# A minibinder for the strands and loops of a DUF503 protein

A phenylalanine was the only aromatic residue at this site on a DUF503 domain-containing protein from Chloroflexota. It lay on a hydrophobic patch of strands, bordered by acidic residues and loops. The structures and outcomes below all came from computation, and none was checked at the bench.

Target: MIVSVCKLFLILPSRSLKDKRRIVRSLTEKAASRFRISVSEVDSNDVPAAAVIGMSSVSSESRHANSIIDRAIEFIQAERPDIEMMDVERETLTGF

Starting binder: MRKRTVRLRLGGIREFYDEENDEIYDVAVARVEELDENGNVVRTYTDFDAVRRNPDGSLEFIGKTSELYGVTFNPEDVTEVEVR

Modelled complex:
């Protein structure tokens, strides 16, 4: 079993925690629905402009699992071009 | 809870202008290596939170949700500090 995971470190055009929650919920719901993957905010903070989104995809093949994550990242960037992606952490988990 | 040594390096910083308060605030991403008593890396993670620029050019984590809250580091170098 292969699991592809990532964390996206995002700068958002939000000026309040309420705005951040709304933007993050919209992104996570759309990405999870489009790609049938787990998507959630992780590593919560009290900075309105900053959010971390975790994503995971499971497959029997690492190319496929990683490809789904790649497309989800591209989808987020296309859906919200006003968001800056400061960093991306990736890992492919095997041996389960 | 035992104090741990961390080795940290700035991965990126973004400056924001708060128009309502006429203030600049910064958000930093920092790569963190947590060291055991023998100096071996036992955990690697990324901290992403608010920082303050000090007059001497160092950065200080000011986000209370950060494991590095109150830690000061030099953005140009790798910094080792004891935390918590």
């Amino acid at each position: 079993m292969i699991v592809s995971v990532c964390k996206l470190f995002l700068i958002l055009p939000s000026r309040s925690l309420k705005d951040k929650r709304r933007i993050v919920r919209s992104l996570t719901e759309k990405a999870a629905s489009r790609f049938r993957i787990s998507v959630s905010e992780v590593d919560s903070n009290d900075v309105p402009a900053a959010a971390v989104i975790g994503m995971s995809s499971v497959s029997s093949e690492s190319r496929h699992a990683n490809s789904i994550i790649d497309r989800a990242i591209e989808f987020i960037q296309a859906e919200r071009p006003d968001i800056e992606m400061m960093d991306v952490e990736r890992e492919t988990l095997t041996g389960f | 809870m035992r104090k741990r040594t961390v080795r940290l390096r700035l991965g990126g910083i973004r400056e924001f202008y708060d128009e309502e308060n006429d203030e600049i605030y910064d958000v930093a991403v920092a790569r963190v290596e947590e060291l055991d008593e023998n100096g071996n890396v036992v955990r690697t993670y990324t901290d992403f939170d608010a920082v303050r620029r000090n007059p001497d050019g160092s950065l200080e984590f000011i986000g209370k949700t950060s494991e590095l809250y109150g830690v000061t580091f030099n953005p140009e170098d790798v910094t080792e500090v004891e935390v918590r």

In the 84-residue starting binder, F48 rested on target F9, I11 and their neighbors, while R14 and R31 formed salt bridges with target E84 and E89. Each mutant was compared with its parent, the best design up to that point. All mutations were in the binder.

## The binder's sheet and flanking loops

T72->V was predicted to improve binding. Neither side chain on the fifth strand held a target contact, but binder V29 newly settled against target M86. Valine suits strands well, so the benefit may have come indirectly through the fold. This mutant became the parent.

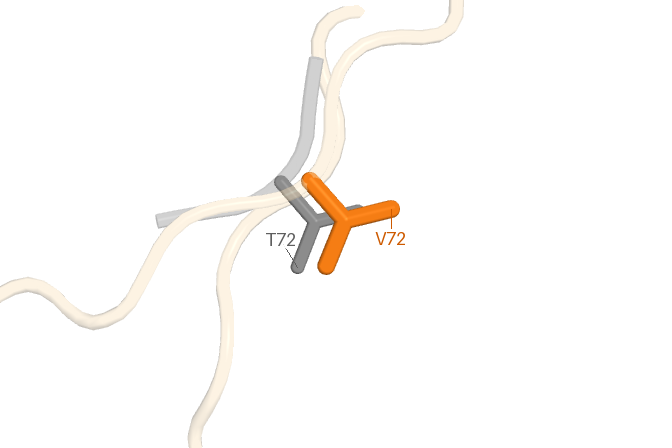
T72->V, with no target residue near enough to draw; close-ups show old side chains in gray, new ones in orange and target residues in blue. These views use one predicted model apiece and draw its polar contacts as dashes; the description keeps to bonds found in a majority of the models.

D49->F was computed to be unfavorable. The aspartate had grazed target N45 and V47, and the ring only grazed V47. Contacts shifted nearby, and binder F48 lost its backbone hydrogen bond to target N45. The ring may have disturbed its neighbors while burying little surface itself.

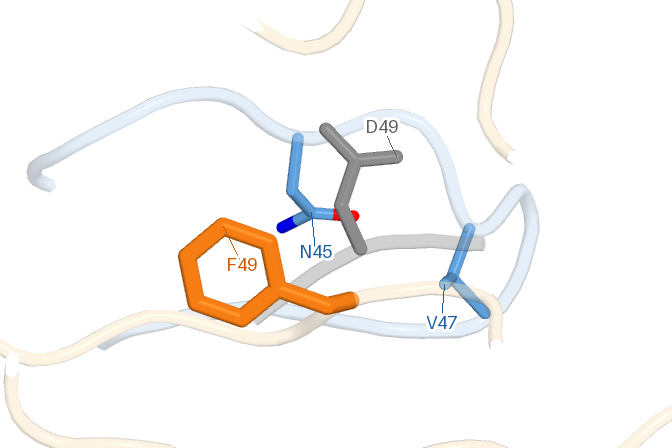
D49->F beside target N45 and V47.

Together, I13->L, F16->D, V29->S and A50->Y were expected to reduce affinity sharply. No reliable complex emerged. Binder F16 had leaned on target P48 and A49, and V29 on target M86. Polar replacements plausibly suited those greasy surfaces poorly, although no single mutation could be blamed.

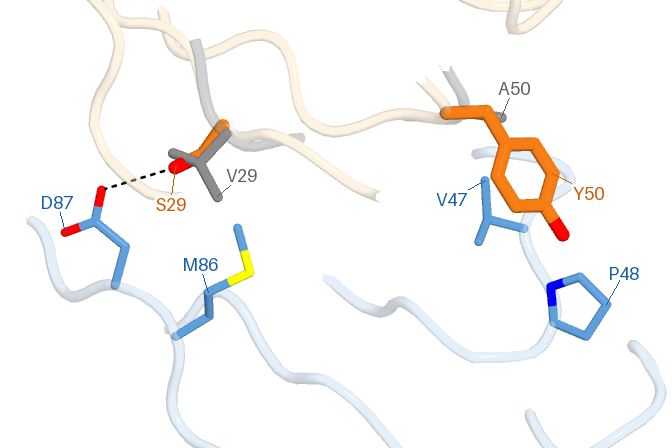
V29->S and A50->Y with target V47, P48, M86 and D87.

The pair E19->I and T65->I was predicted to impair binding severely, leaving the binder's placement uncertain. E19 had brushed target R15, and T65 had rested against target N45 and D46. Both mutations put hydrocarbon beside polar loop residues, a possible mismatch.

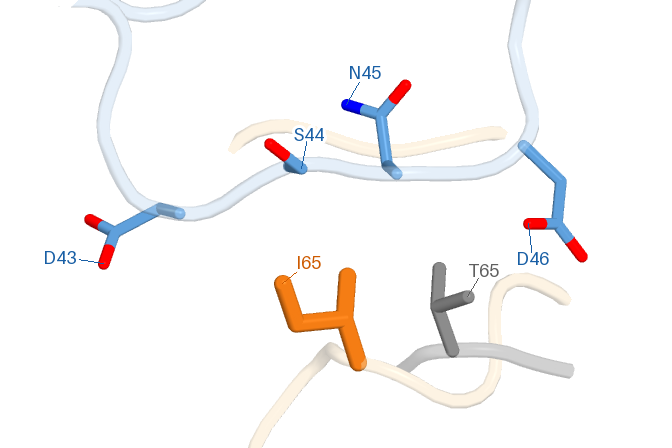
T65->I near target D43, S44, N45 and D46.

## The hydrophobic center and its charged rim

R31->H, T46->H, F48->D and A50->E were jointly computed to be highly unfavorable. The mutant had no dependable docking position. It replaced side chains that had paired with target E89 and put a carboxylate where F48 had covered target F9, I11 and V52. Burying a charge there would probably be costly.

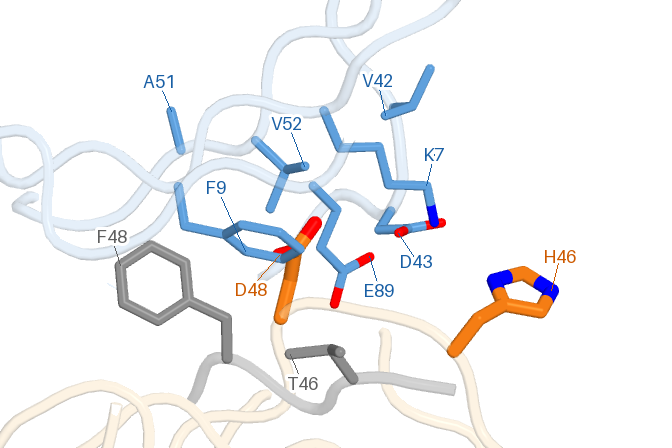
F48->D and T46->H overlaid on the parent's pose, with target F9, V52, E89 and nearby residues.

Affinity was expected to fall steeply with R14->N, F16->V, D49->T and A50->F. Binder N14 kept only a hydrogen bond to target E84 in place of a salt bridge. V16 touched target I11 and A49, T49 made no lasting contact, and F50 reached target V47 and P48. The added packing may not have repaid the lost charge pair.

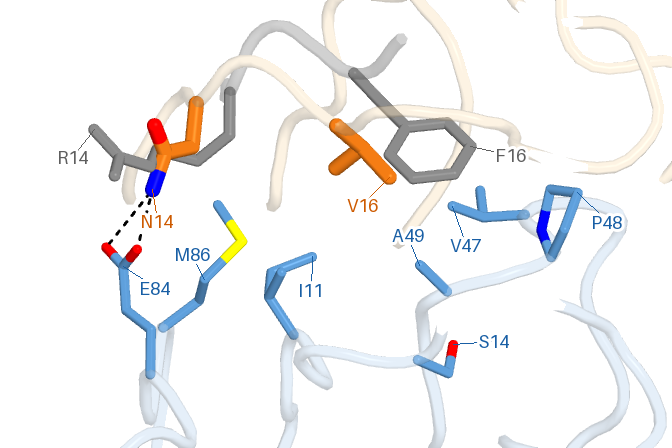
F16->V and R14->N among target I11, P48, A49, E84 and M86.

K3->T, F16->A, E20->D and F48->I were together predicted to improve binding greatly. Binder I48 covered less than the ring had, mainly target F9 and A50, while A16 only skimmed target A49. T3 stayed clear of the target, and D20 lightly approached target R15, S16 and L17. Binder Y17 now lay against target R15, and E19 made a backbone-to-backbone hydrogen bond with it. Smaller side chains may have let the binder settle toward that loop, but their separate roles were unresolved. All four mutations were carried forward.

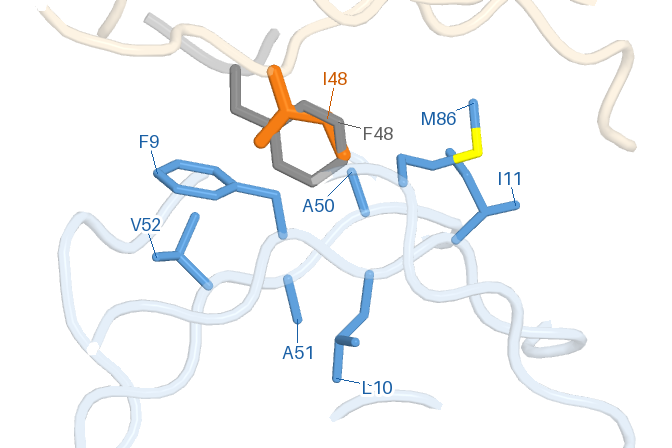
F48->I facing target F9, L10, I11, A50, A51, V52 and M86.

R31->S was computed to be strongly unfavorable. In this parent, R31 formed a salt bridge with target D87, whereas serine held no contact. Binder E19 also lost its salt bridge to target R15. This single mutation suggested that the acidic rim favored a long, positive side chain.

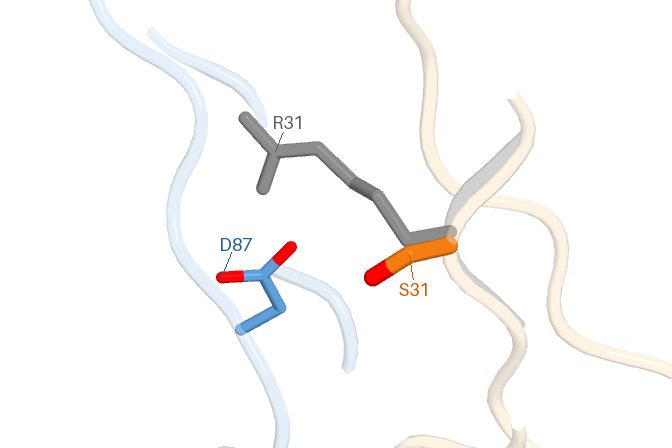
R31->S opposite target D87.

## The target's loops and neighboring strands

A large drop in affinity was expected from D18->E. The aspartate had lightly touched target R15 and P48, and the mutant could not be placed with confidence. Since the charge was unchanged, the extra length may have been the problem, though those faint contacts offered little explanation.

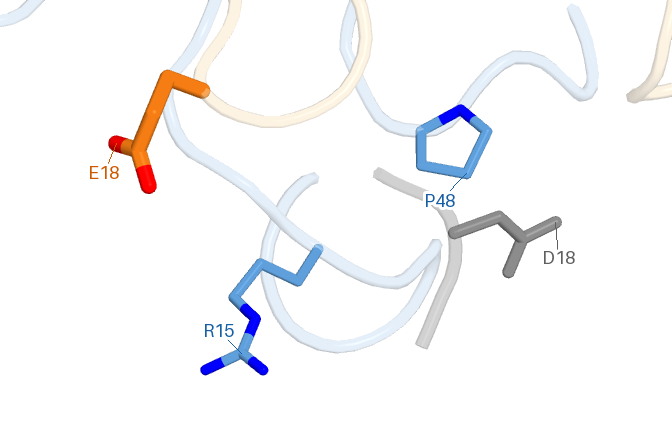
D18->E overlaid on the parent's pose, near target R15 and P48.

S58->T with L68->F was predicted to improve binding. Neither position contacted the target steadily, before or after. Elsewhere, binder K64 gained a backbone hydrogen bond to target D46, and T65 rested against that aspartate. The costs included binder D49 nearing the same negative charge, less packing by R14 and loss of E19's salt bridge. The effect was presumably indirect, and this mutant became the parent.

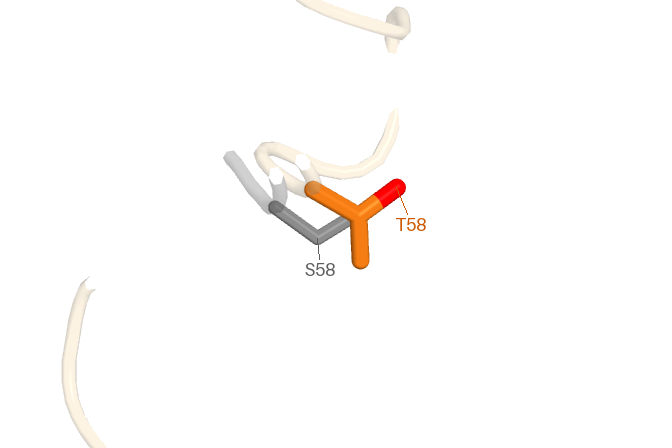
S58->T, with no target residue close enough to show.

Combining I13->V, R14->A, D18->H and V29->L was computed to be very unfavorable. Binder V13 and H18 kept their predecessors' contacts, while A14 and L29 added packing on target I11 and F9, respectively. However, the salt bridge to target E84 vanished, as did hydrogen bonds from binder T46 and K64. Again, hydrophobic gains seemed not to offset polar losses.

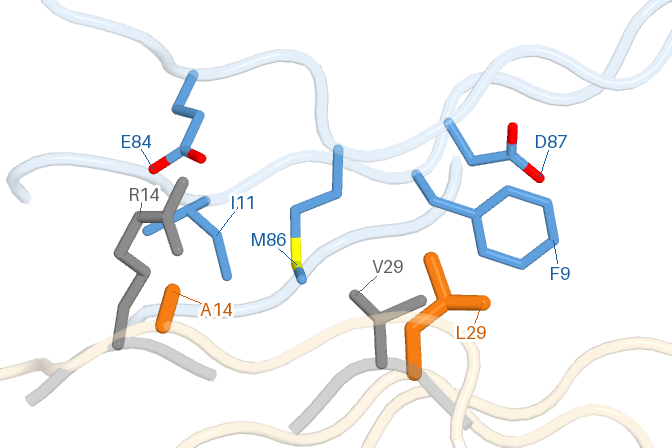
R14->A and V29->L with target F9, I11, E84, M86 and D87.

Binding was predicted to be badly impaired by I13->A, G63->N, K64->E and N74->D. No trustworthy pose remained. Binder G63 and K64 had bordered target D46, so a glutamate there may have been repelled, though shrinking I13 or replacing the glycine could also have strained the fold.

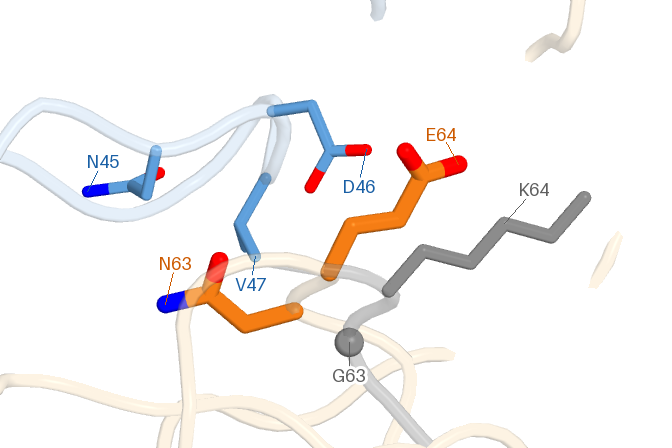
G63->N and K64->E beside target N45, D46 and V47.

Y17->W was expected to reduce affinity substantially. Both rings lay against target R15, as aromatics often do with arginine, so the contacts did not explain the result. The larger indole may have fitted less well.

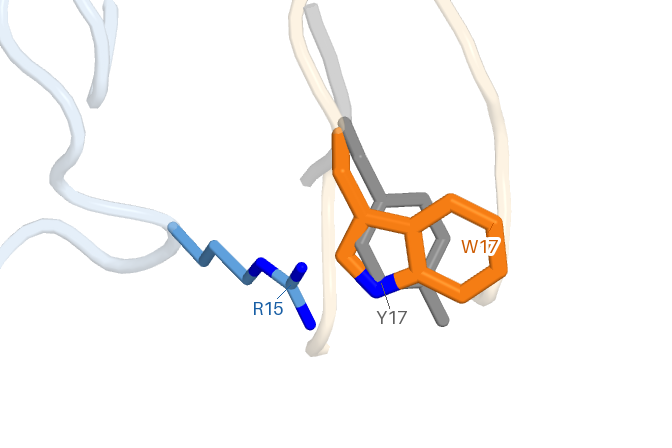
Y17->W against target R15.

On its own, I13->L was computed to be deeply unfavorable. The isoleucine had only skimmed target M86, yet the mutant lacked a credible bound arrangement. Its branching close to the backbone may have supported the binder's first strand. This mutation might also have contributed to the earlier combination containing it.

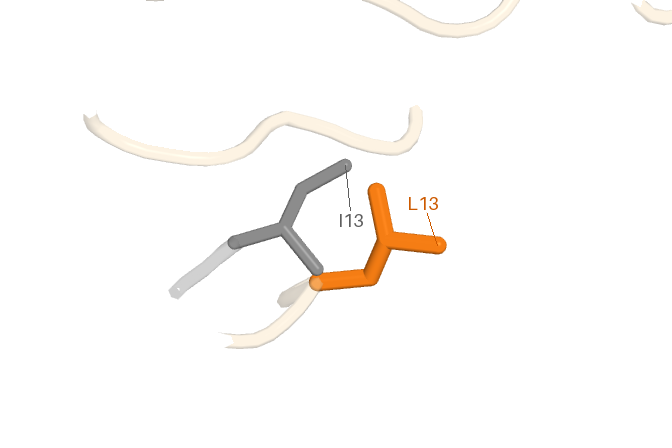
I13->L overlaid on the parent's pose, with no target residue in drawing range.

A16->E with Y17->F was predicted to impair binding heavily, and the docking became uncertain. A charge replaced the methyl group beside target A49, while the ring on target R15 lost its hydroxyl. Either could have been responsible.

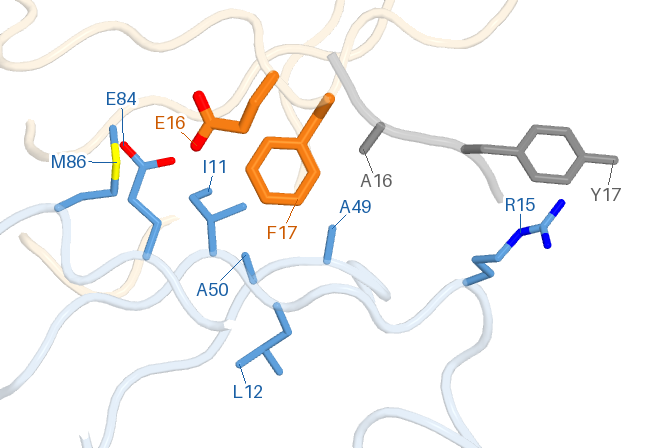
Y17->F and A16->E overlaid on the parent's pose, near target I11, R15, A49 and M86.

For T46->S with A50->Y, the expected loss of affinity was large. Serine kept contact with target F9 and a hydrogen bond to target D87, but lost the packing on D87 and the side-chain hydrogen bond to target E89. Binder Y50 added contacts with target D46 and P48, while Y25 lost its hold on target V47 and A49. The new ring may have displaced Y25.

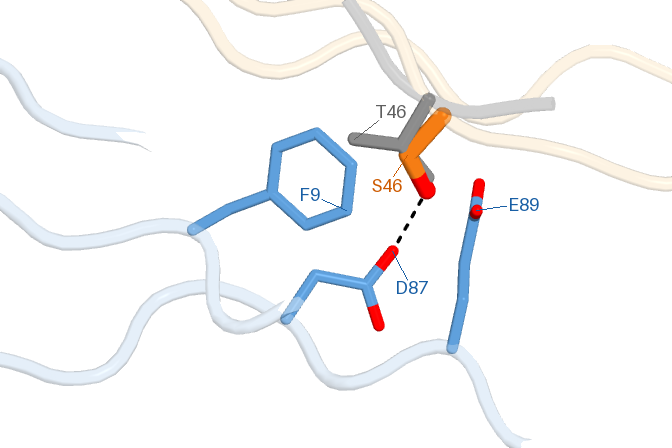
T46->S with target F9, D87 and E89.

E19->Q was predicted to leave binding essentially unchanged, and the parent was retained. Glutamine preserved both the packing and the backbone hydrogen bond with target R15, suggesting that the negative charge was dispensable here.

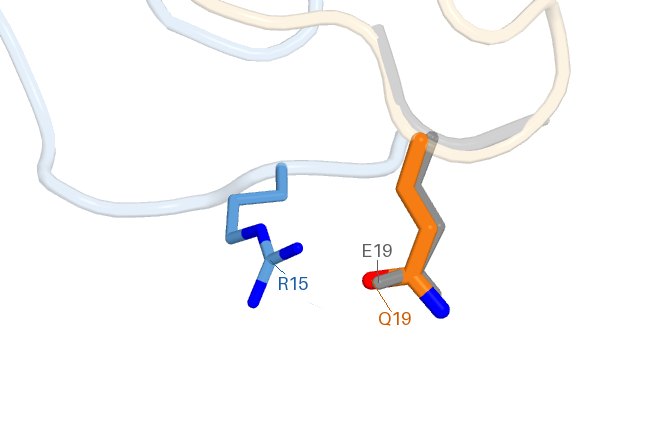
E19->Q next to target R15.

A50->S plus T65->R was computed to be markedly unfavorable. Alanine had touched target V47 and threonine target D46, but the mutant gave no convincing complex. Although arginine could complement the acidic loop, its bulk, or the serine's polarity, may have spoiled the fit.

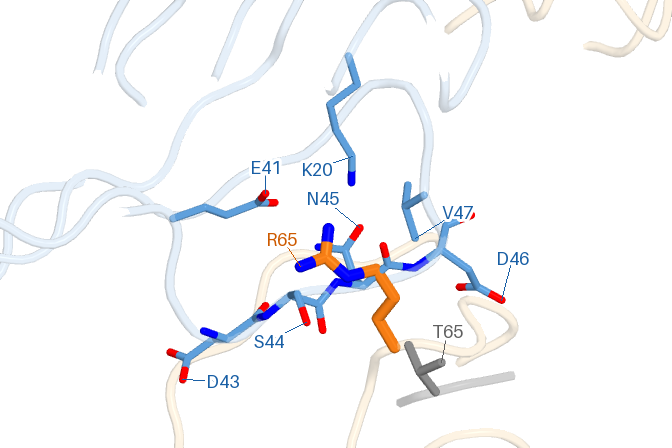
T65->R overlaid on the parent's pose, near target K20, E41 and the stretch from D43 to V47.

I13->V, E19->A, V29->A and D49->P were expected to reduce affinity considerably. Binder A19 still engaged target R15, and A29 still touched target M86, which V13 no longer reached. P49 removed the like-charge approach to target D46. The contacts left the loss largely unexplained, but proline lacks a backbone NH and may have distorted the third strand.

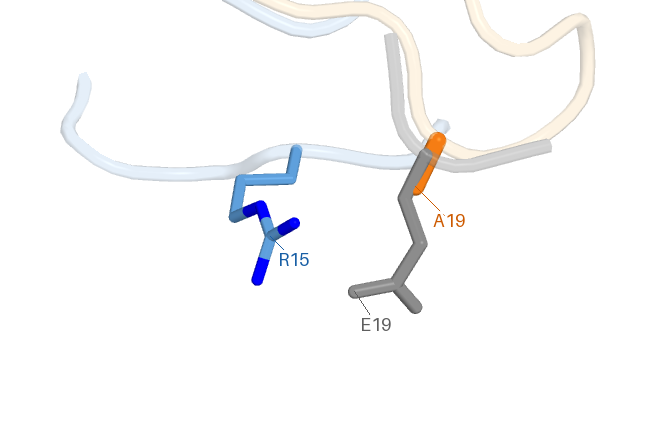
E19->A alongside target R15.

## The whole interface

The best design carried K3->T, F16->A, E20->D, F48->I, S58->T, L68->F and T72->V, and was predicted to bind far better than the starting binder, with a confidently modelled interface.

Final binder: MRTRTVRLRLGGIREAYDEDNDEIYDVAVARVEELDENGNVVRTYTDIDAVRRNPDGTLEFIGKTSEFYGVVFNPEDVTEVEVR

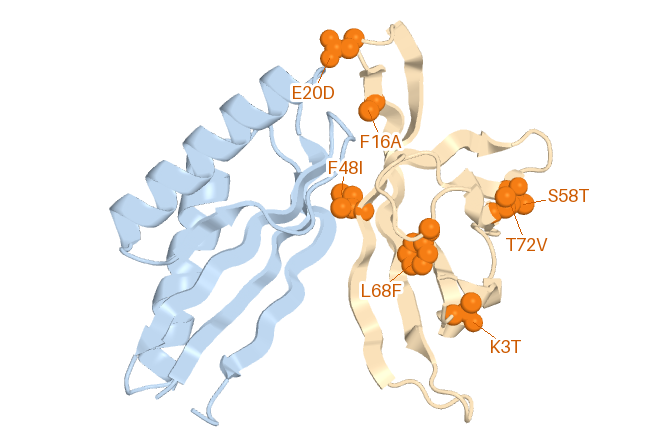
The final complex, with the target pale blue, the binder pale orange and mutated side chains as orange spheres.

The predictions favored compact hydrophobic side chains at the center: binder I48 over target F9, I11 and A50, V27 on target I11, and V29 on target M86. At the acidic rim they favored positive residues, R31 against target D87 and, less cleanly tested, R14 against target E84. Binder T46 supplied both packing and hydrogen bonds to target D87 and E89.

Along the loops, the favored design placed Y17 and the backbone of residue 19 against target R15, the short D18 by target P48, Y25 and the small A50 on target V47, and K64 and T65 beside target D46.

Single mutations argued against shortening R31, enlarging Y17 or D18, and placing leucine at 13 or phenylalanine at 49. Combined mutations more tentatively warned against charges facing the hydrophobic patch, bulk at 50 or 65, and trading rim salt bridges for extra packing.